# Designing a minibinder against a cyanobacterial DUF1707 protein

The target is a DUF1707 domain-containing protein from Synechococcaceae cyanobacterium SM2_3_1, and the sequence used may be just one domain of it. The site spans helices and neighboring loops, mixing hydrophobic side chains with several acidic ones.

Target sequence: MDIASVRAIVDRALADGKLTAAEHDEIEAAILADGVVTVEEMELLESIAEQVRQGQIELIGPDGRPV

The starting binder has 94 residues and meets the site with a helix and its first strand.

Starting sequence: RKRRRRRIRRFRVKDDDGRIIDVTVTVTLEIDDDGIVDITPVIVLRDEDTGREATVTFHFIMRVDDDDEYDALAKFEMFDVMAVVAEAIKYLKR

Every structure here is a computed model, and every outcome is a prediction rather than a measurement. Each trial mutates the best design so far, called the reference, and is compared with it.

## The helix face and the strand edge

What does Phe76→Gln/Phe79→Trp do to the starting design? Predicted affinity falls, and the reference stays. Both binder phenylalanines lie on the helix: Phe76 rests against target residues including Leu19, His24 and Leu59, and Phe79 against Leu19, His24, Leu45, Ile48 and Ala49. The mutant cannot be placed reliably. Tryptophan may be too bulky, or glutamine too polar, but the pair does not separate these explanations.

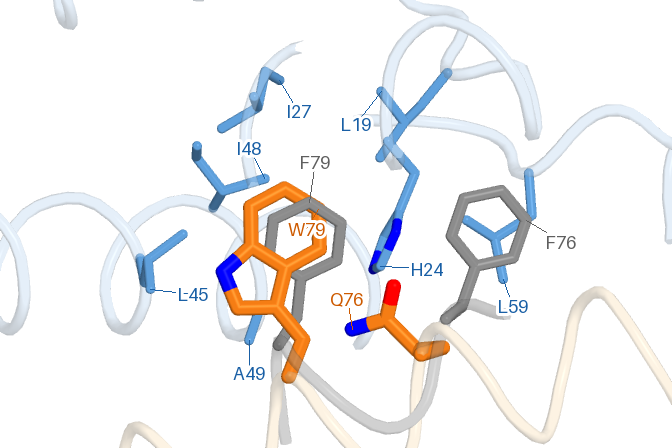
Phe76→Gln/Phe79→Trp, with old side chains in gray, new ones in orange and target residues, including His24, Leu45 and Leu59, in blue. Only one of the repeated predictions is pictured each time, with dashes for its possible hydrogen bonds; the text follows the consensus of the predictions, so the two can differ.

How does Asp16→Asn, in a binder loop, compare? It ranks about level and is not kept. Asp16 lies near the like-charged target Glu40, whereas neutral asparagine only grazes Val39. Any repulsion relieved here seems to matter little.

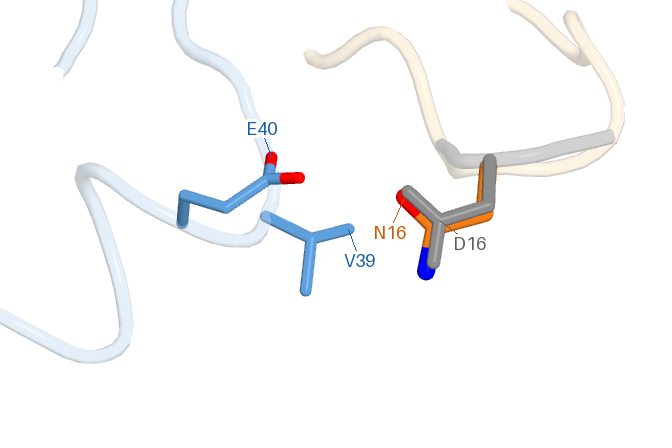
Asp16→Asn with target Val39 and Glu40.

What follows from Phe11→Tyr/His59→Ala? This design is less likely to bind, by the model, and is dropped. Binder Phe11, on the first strand, covers target Leu32 and Val37, while binder His59, on the fourth, has no lasting contact. No dependable complex emerges. A hydroxyl may suit that hydrophobic patch poorly, though losing the histidine could also disturb the binder's fold.

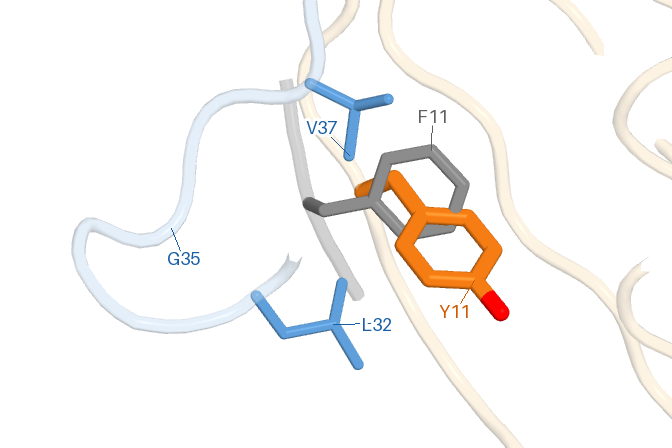
Phe11→Tyr with target Leu32, Gly35 and Val37.

Where does Asp68→Tyr/Phe76→Leu rank? Predicted affinity is essentially unchanged, so the reference stands. Binder Asp68 sits near the target's acidic Asp63. Tyrosine instead lies along the loop containing Gly61 and Pro62 and hydrogen-bonds to the backbone of Pro66. Meanwhile, leucine at 76 keeps only target Leu59 from the phenylalanine's broad footprint. A gain and a loss may cancel, or neither may matter much.

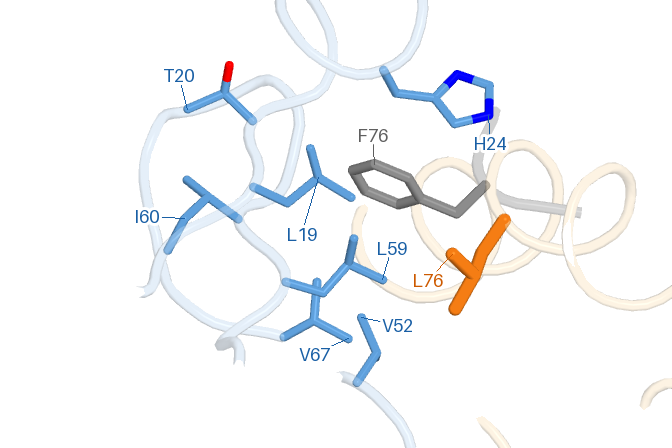
Phe76→Leu with target residues including Leu19, His24 and Leu59.

What happens with Lys75→Gln/Met82→Lys, both on the helix? Predicted affinity falls sharply, and the pair is discarded. Binder Lys75 forms a salt bridge with target Asp25 and a backbone hydrogen bond with His24, while Met82 nestles against Val37, Met42 and Leu45. The mutant has no trustworthy placement. It both removes a charge pair and puts a charge on a hydrophobic surface, and either could be costly.

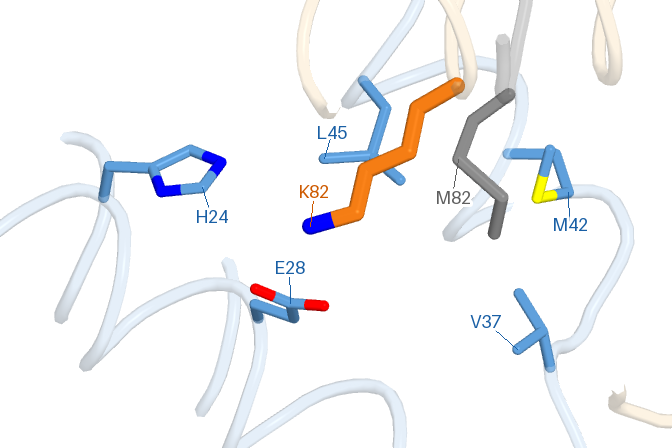
Met82→Lys with target residues including Val37, Met42 and Leu45.

## The helix near target Glu46, and the first strand

What is the effect of Val81→Ala/Ala86→Lys? The design ranks higher and becomes the reference. Binder position 81 makes no steady contact before or after. Ala86 only brushes target Met42 and Glu46, but lysine lies against Met42 and Glu43 and forms a salt bridge with Glu46. Its long hydrocarbon stem and positive tip suit this mixed surface, making it the likelier cause, although it is not tested alone. Elsewhere, binder Asp68 and Glu69 gain contact with target Pro62 and Val67, respectively.

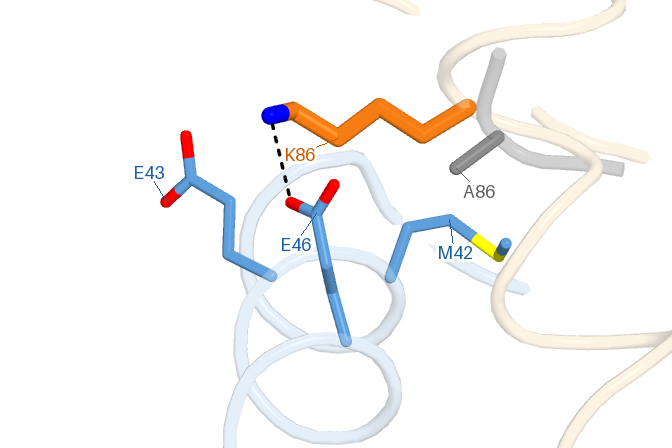
Ala86→Lys with target Met42, Glu43 and Glu46.

And Glu87→Leu, one step along the helix? The calculation disfavors it, so Glu87 remains. Neither side chain engages the target consistently, and the contacts do not explain the decline.

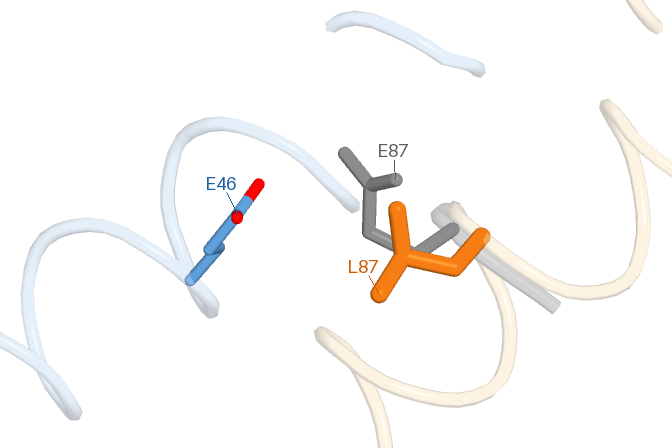
Glu87→Leu with target Glu46.

How does Arg12→Met/Asp16→Ala fare? It ranks lower and is set aside. Binder position 12 keeps its backbone hydrogen bonds to target Gly35 and Val37, and methionine adds packing against Val36. Position 16 still just skims Val39. However, the binder shifts: Asp68 and Glu69 lose their contacts with target Pro62 and Val67, while other helix contacts form. That rearrangement may outweigh the added packing.

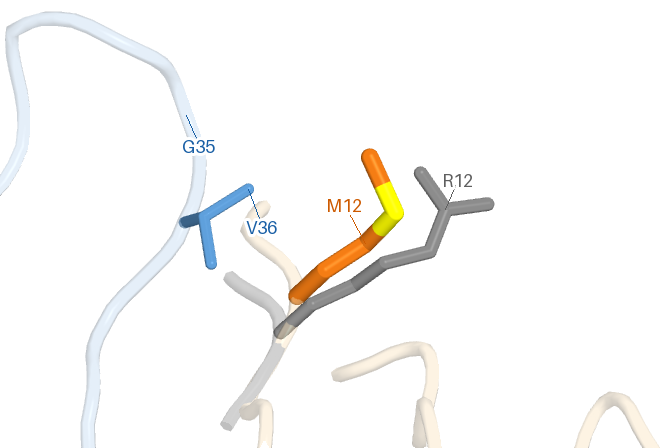
Arg12→Met with target Gly35 and Val36.

What about Arg12→Leu/Met82→Arg? By the model, binding becomes far less likely, and the reference is retained. Binder Arg12 pairs with the target through its backbone, and Met82 now rests on target Leu32 and Leu45. The mutant yields no reliable complex. Both trials that put a positive charge at 82 fare very badly, suggesting that this spot needs a hydrophobic side chain, though each includes another mutation.

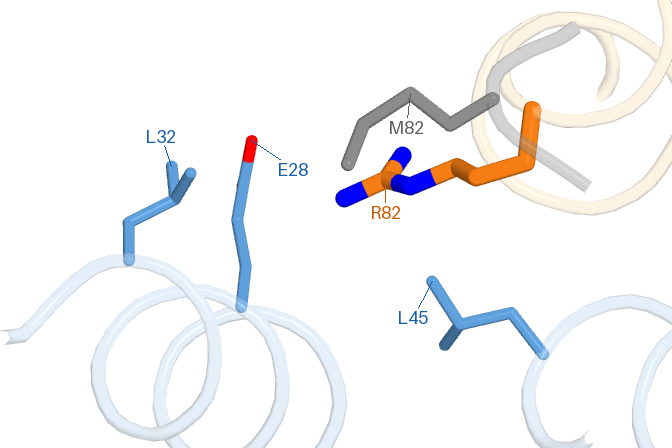
Met82→Arg with target Glu28, Leu32 and Leu45.

## The helix near target Leu59, and the binder's sheet

What comes of Glu69→Ala/Ala72→Val? Predicted affinity rises greatly, and this becomes the reference. Both binder positions touch target Val67 before and after, but valine at 72 also reaches Ala21 and Leu59. Its branched side chain plausibly fills hydrophobic space that alanine leaves open, while Ala69 removes a negative charge beside a nonpolar residue. The two share the credit. Binder Phe79 and Asp80 also gain packing against target Glu28 and Ala49, respectively, while Lys14 and Lys75 lose backbone hydrogen bonds.

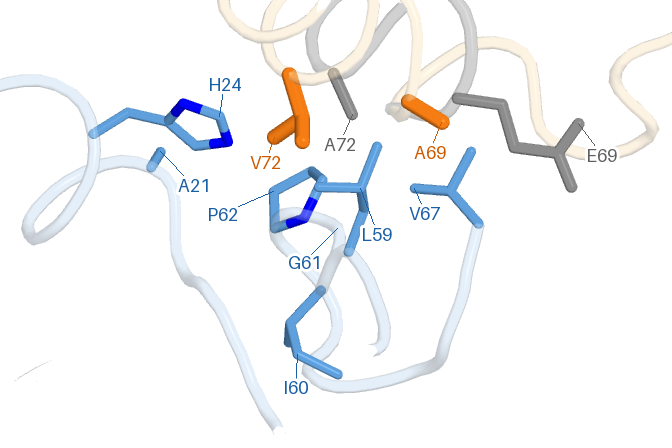
Glu69→Ala/Ala72→Val with target residues including Ala21, Leu59 and Val67.

Does Lys14→Arg, on the first strand, make a difference? The ranking hardly moves, and Lys14 stays. The mutation preserves the charge at a binder position that no longer holds a steady contact with the target.

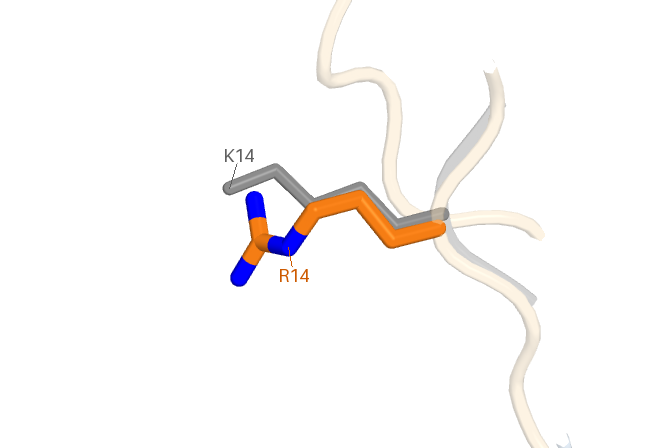
Lys14→Arg, with no target residue near enough to be drawn.

What does Phe76→Gln do on its own? It is favored by the calculation and is carried forward. In the reference, binder Phe76 lies against target Ala49, Val52 and Leu59. Glutamine keeps the Leu59 contact and hydrogen-bonds to His24, even as binder Asp80 loses its salt bridge to Arg53 and its packing on Ala49. An amide appears to suit this partly polar spot. The result casts suspicion on Trp79 in the first trial, although the surrounding binder has changed since then.

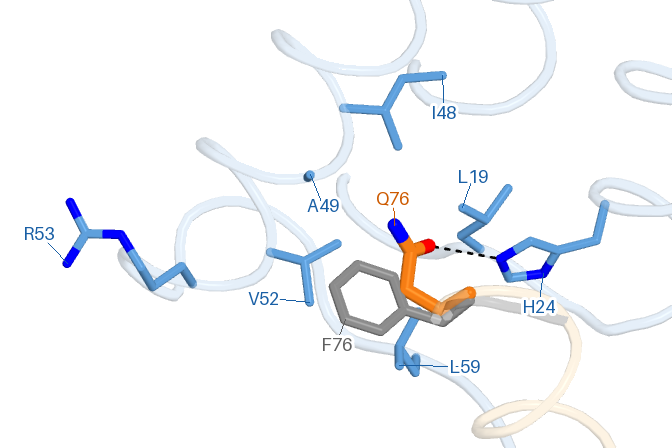
Phe76→Gln with target residues including His24, Val52 and Leu59.

How does Arg12→Val/Ile36→Arg compare? Predicted affinity holds roughly steady, and neither mutation is kept. Valine preserves the backbone hydrogen bonds to target Gly35 and Val37, while binder position 36, on the third strand, makes no regular contact either way. These bonds evidently do not require arginine, though the earlier methionine and leucine designs caution against assuming that any side chain will do.

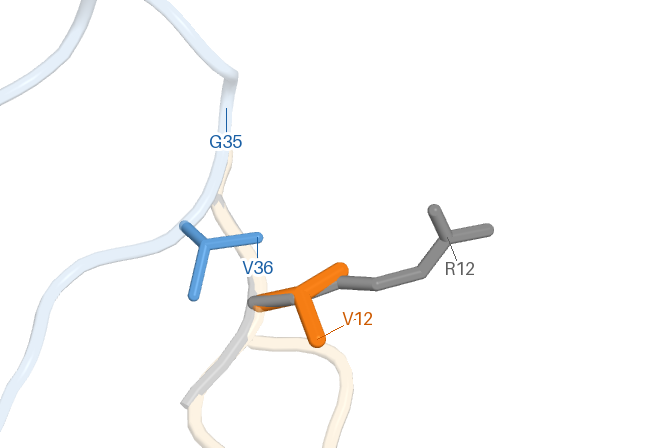
Arg12→Val with target Gly35 and Val36.

## Around target Leu45 and Leu32, and the binder's outskirts

What is the result of Ala83→Val, on the helix? The design ranks lower, so alanine stays. Both side chains touch target Leu45 and Glu46, but with valine, binder Phe79 loses target Ile48, Met82 loses Leu32, and Lys86 loses Glu43. The extra bulk probably props the helix away from the surface.

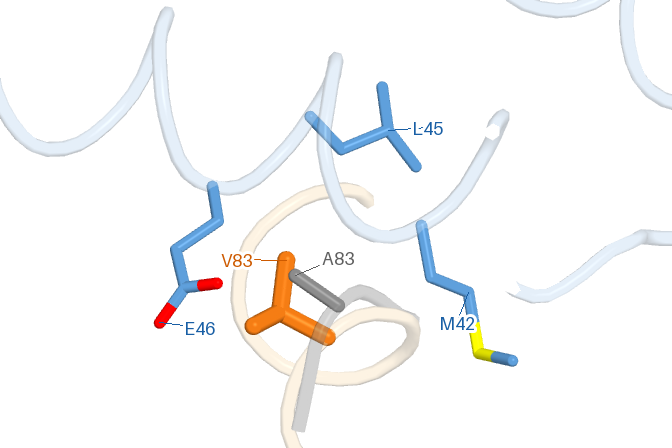
Ala83→Val with target Met42, Leu45 and Glu46.

Where does Glu48→Gln/Arg63→His leave the design? It is about as likely to bind, by the model, and the reference is unchanged. These binder positions, in a loop and on the fourth strand, have no persistent target contact before or after, which fits the neutral result.

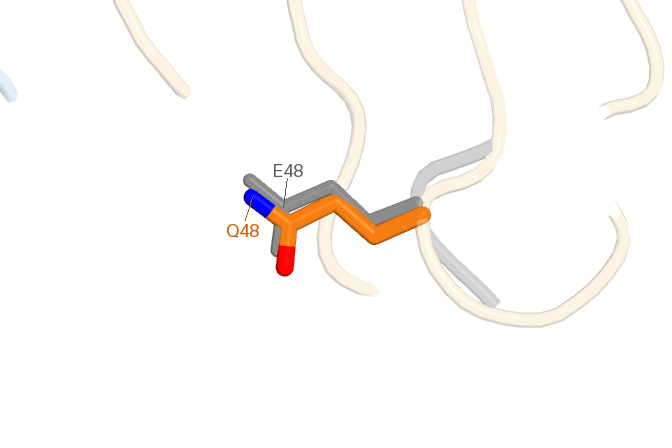
Glu48→Gln, with no target residue within drawing range.

What happens with Phe11→Leu? Predicted affinity falls, and the mutation is dropped. Binder Phe11 spans target Leu32 and Val37, whereas leucine reaches only Val37. Binder Arg12 also loses its backbone bond to Gly35, and Met82 its contact with Leu32. Lys14 regains a backbone bond to Val37, apparently without making up the loss. Hydrophobic character alone seems insufficient without the ring's reach.

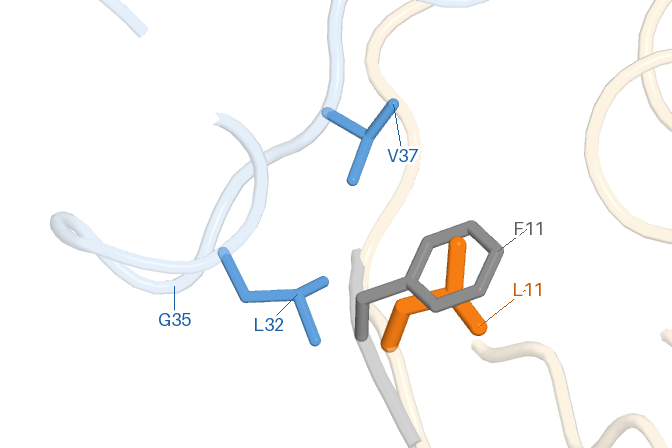
Phe11→Leu with target Leu32, Gly35 and Val37.

And Phe11→Ile/Gln76→His? The calculation disfavors the pair, and the reference stays. Like leucine, isoleucine touches target Val37 but misses Leu32, as does binder Met82. Histidine at 76 retains the hydrogen bond to target His24 and packs against His24, Val52 and Leu59, while binder Val72 trades Leu59 for Ala21. The resemblance to the leucine trial points toward position 11, but histidine's own effect is unresolved.

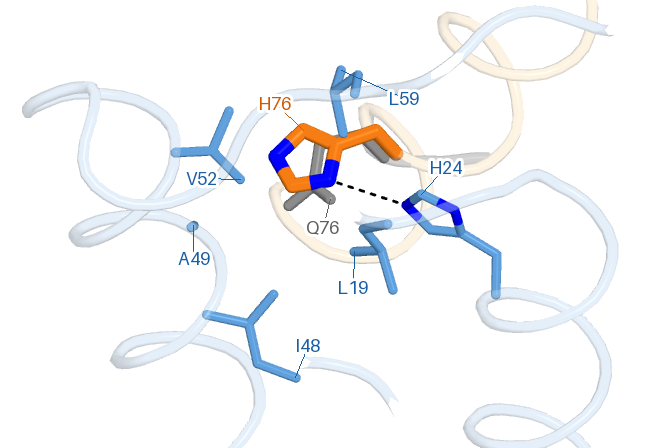
Gln76→His with target residues including His24, Val52 and Leu59.

## The whole interface

The best design carries Glu69→Ala/Ala72→Val/Phe76→Gln/Val81→Ala/Ala86→Lys. It ranks far above the start, and its interface is modeled with confidence.

Final sequence: RKRRRRRIRRFRVKDDDGRIIDVTVTVTLEIDDDGIVDITPVIVLRDEDTGREATVTFHFIMRVDDDDAYDVLAKQEMFDAMAVVKEAIKYLKR

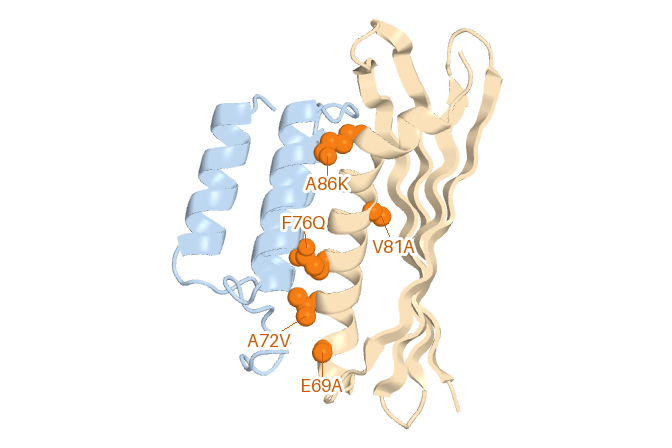
The final complex, with the target in pale blue, the binder in pale orange and side chains that differ from the start as orange spheres.

The predictions favor a hydrophobic center. Binder Phe11 spans target Leu32 and Val37, Phe79 lies among His24, Ile27, Glu28, Leu45 and Ile48, and Met82 covers Leu32 and Leu45. Position 83 is best left small, while Ala69 and Val72 together supply compact nonpolar side chains near target Val67 and Leu59.

Around that center, the favored design has polar partners: glutamine at 76 for target His24, and positive side chains at 9, 75 and 86 for target Glu28, Asp25 and Glu46. Position 12 contributes backbone hydrogen bonds to target Gly35 and Val37.

The calculations argue against leucine at 11 or 87 and valine at 83. With less certainty, because the mutations come in pairs, they also discourage a positive charge at 82, tryptophan at 79, and tyrosine or isoleucine at 11.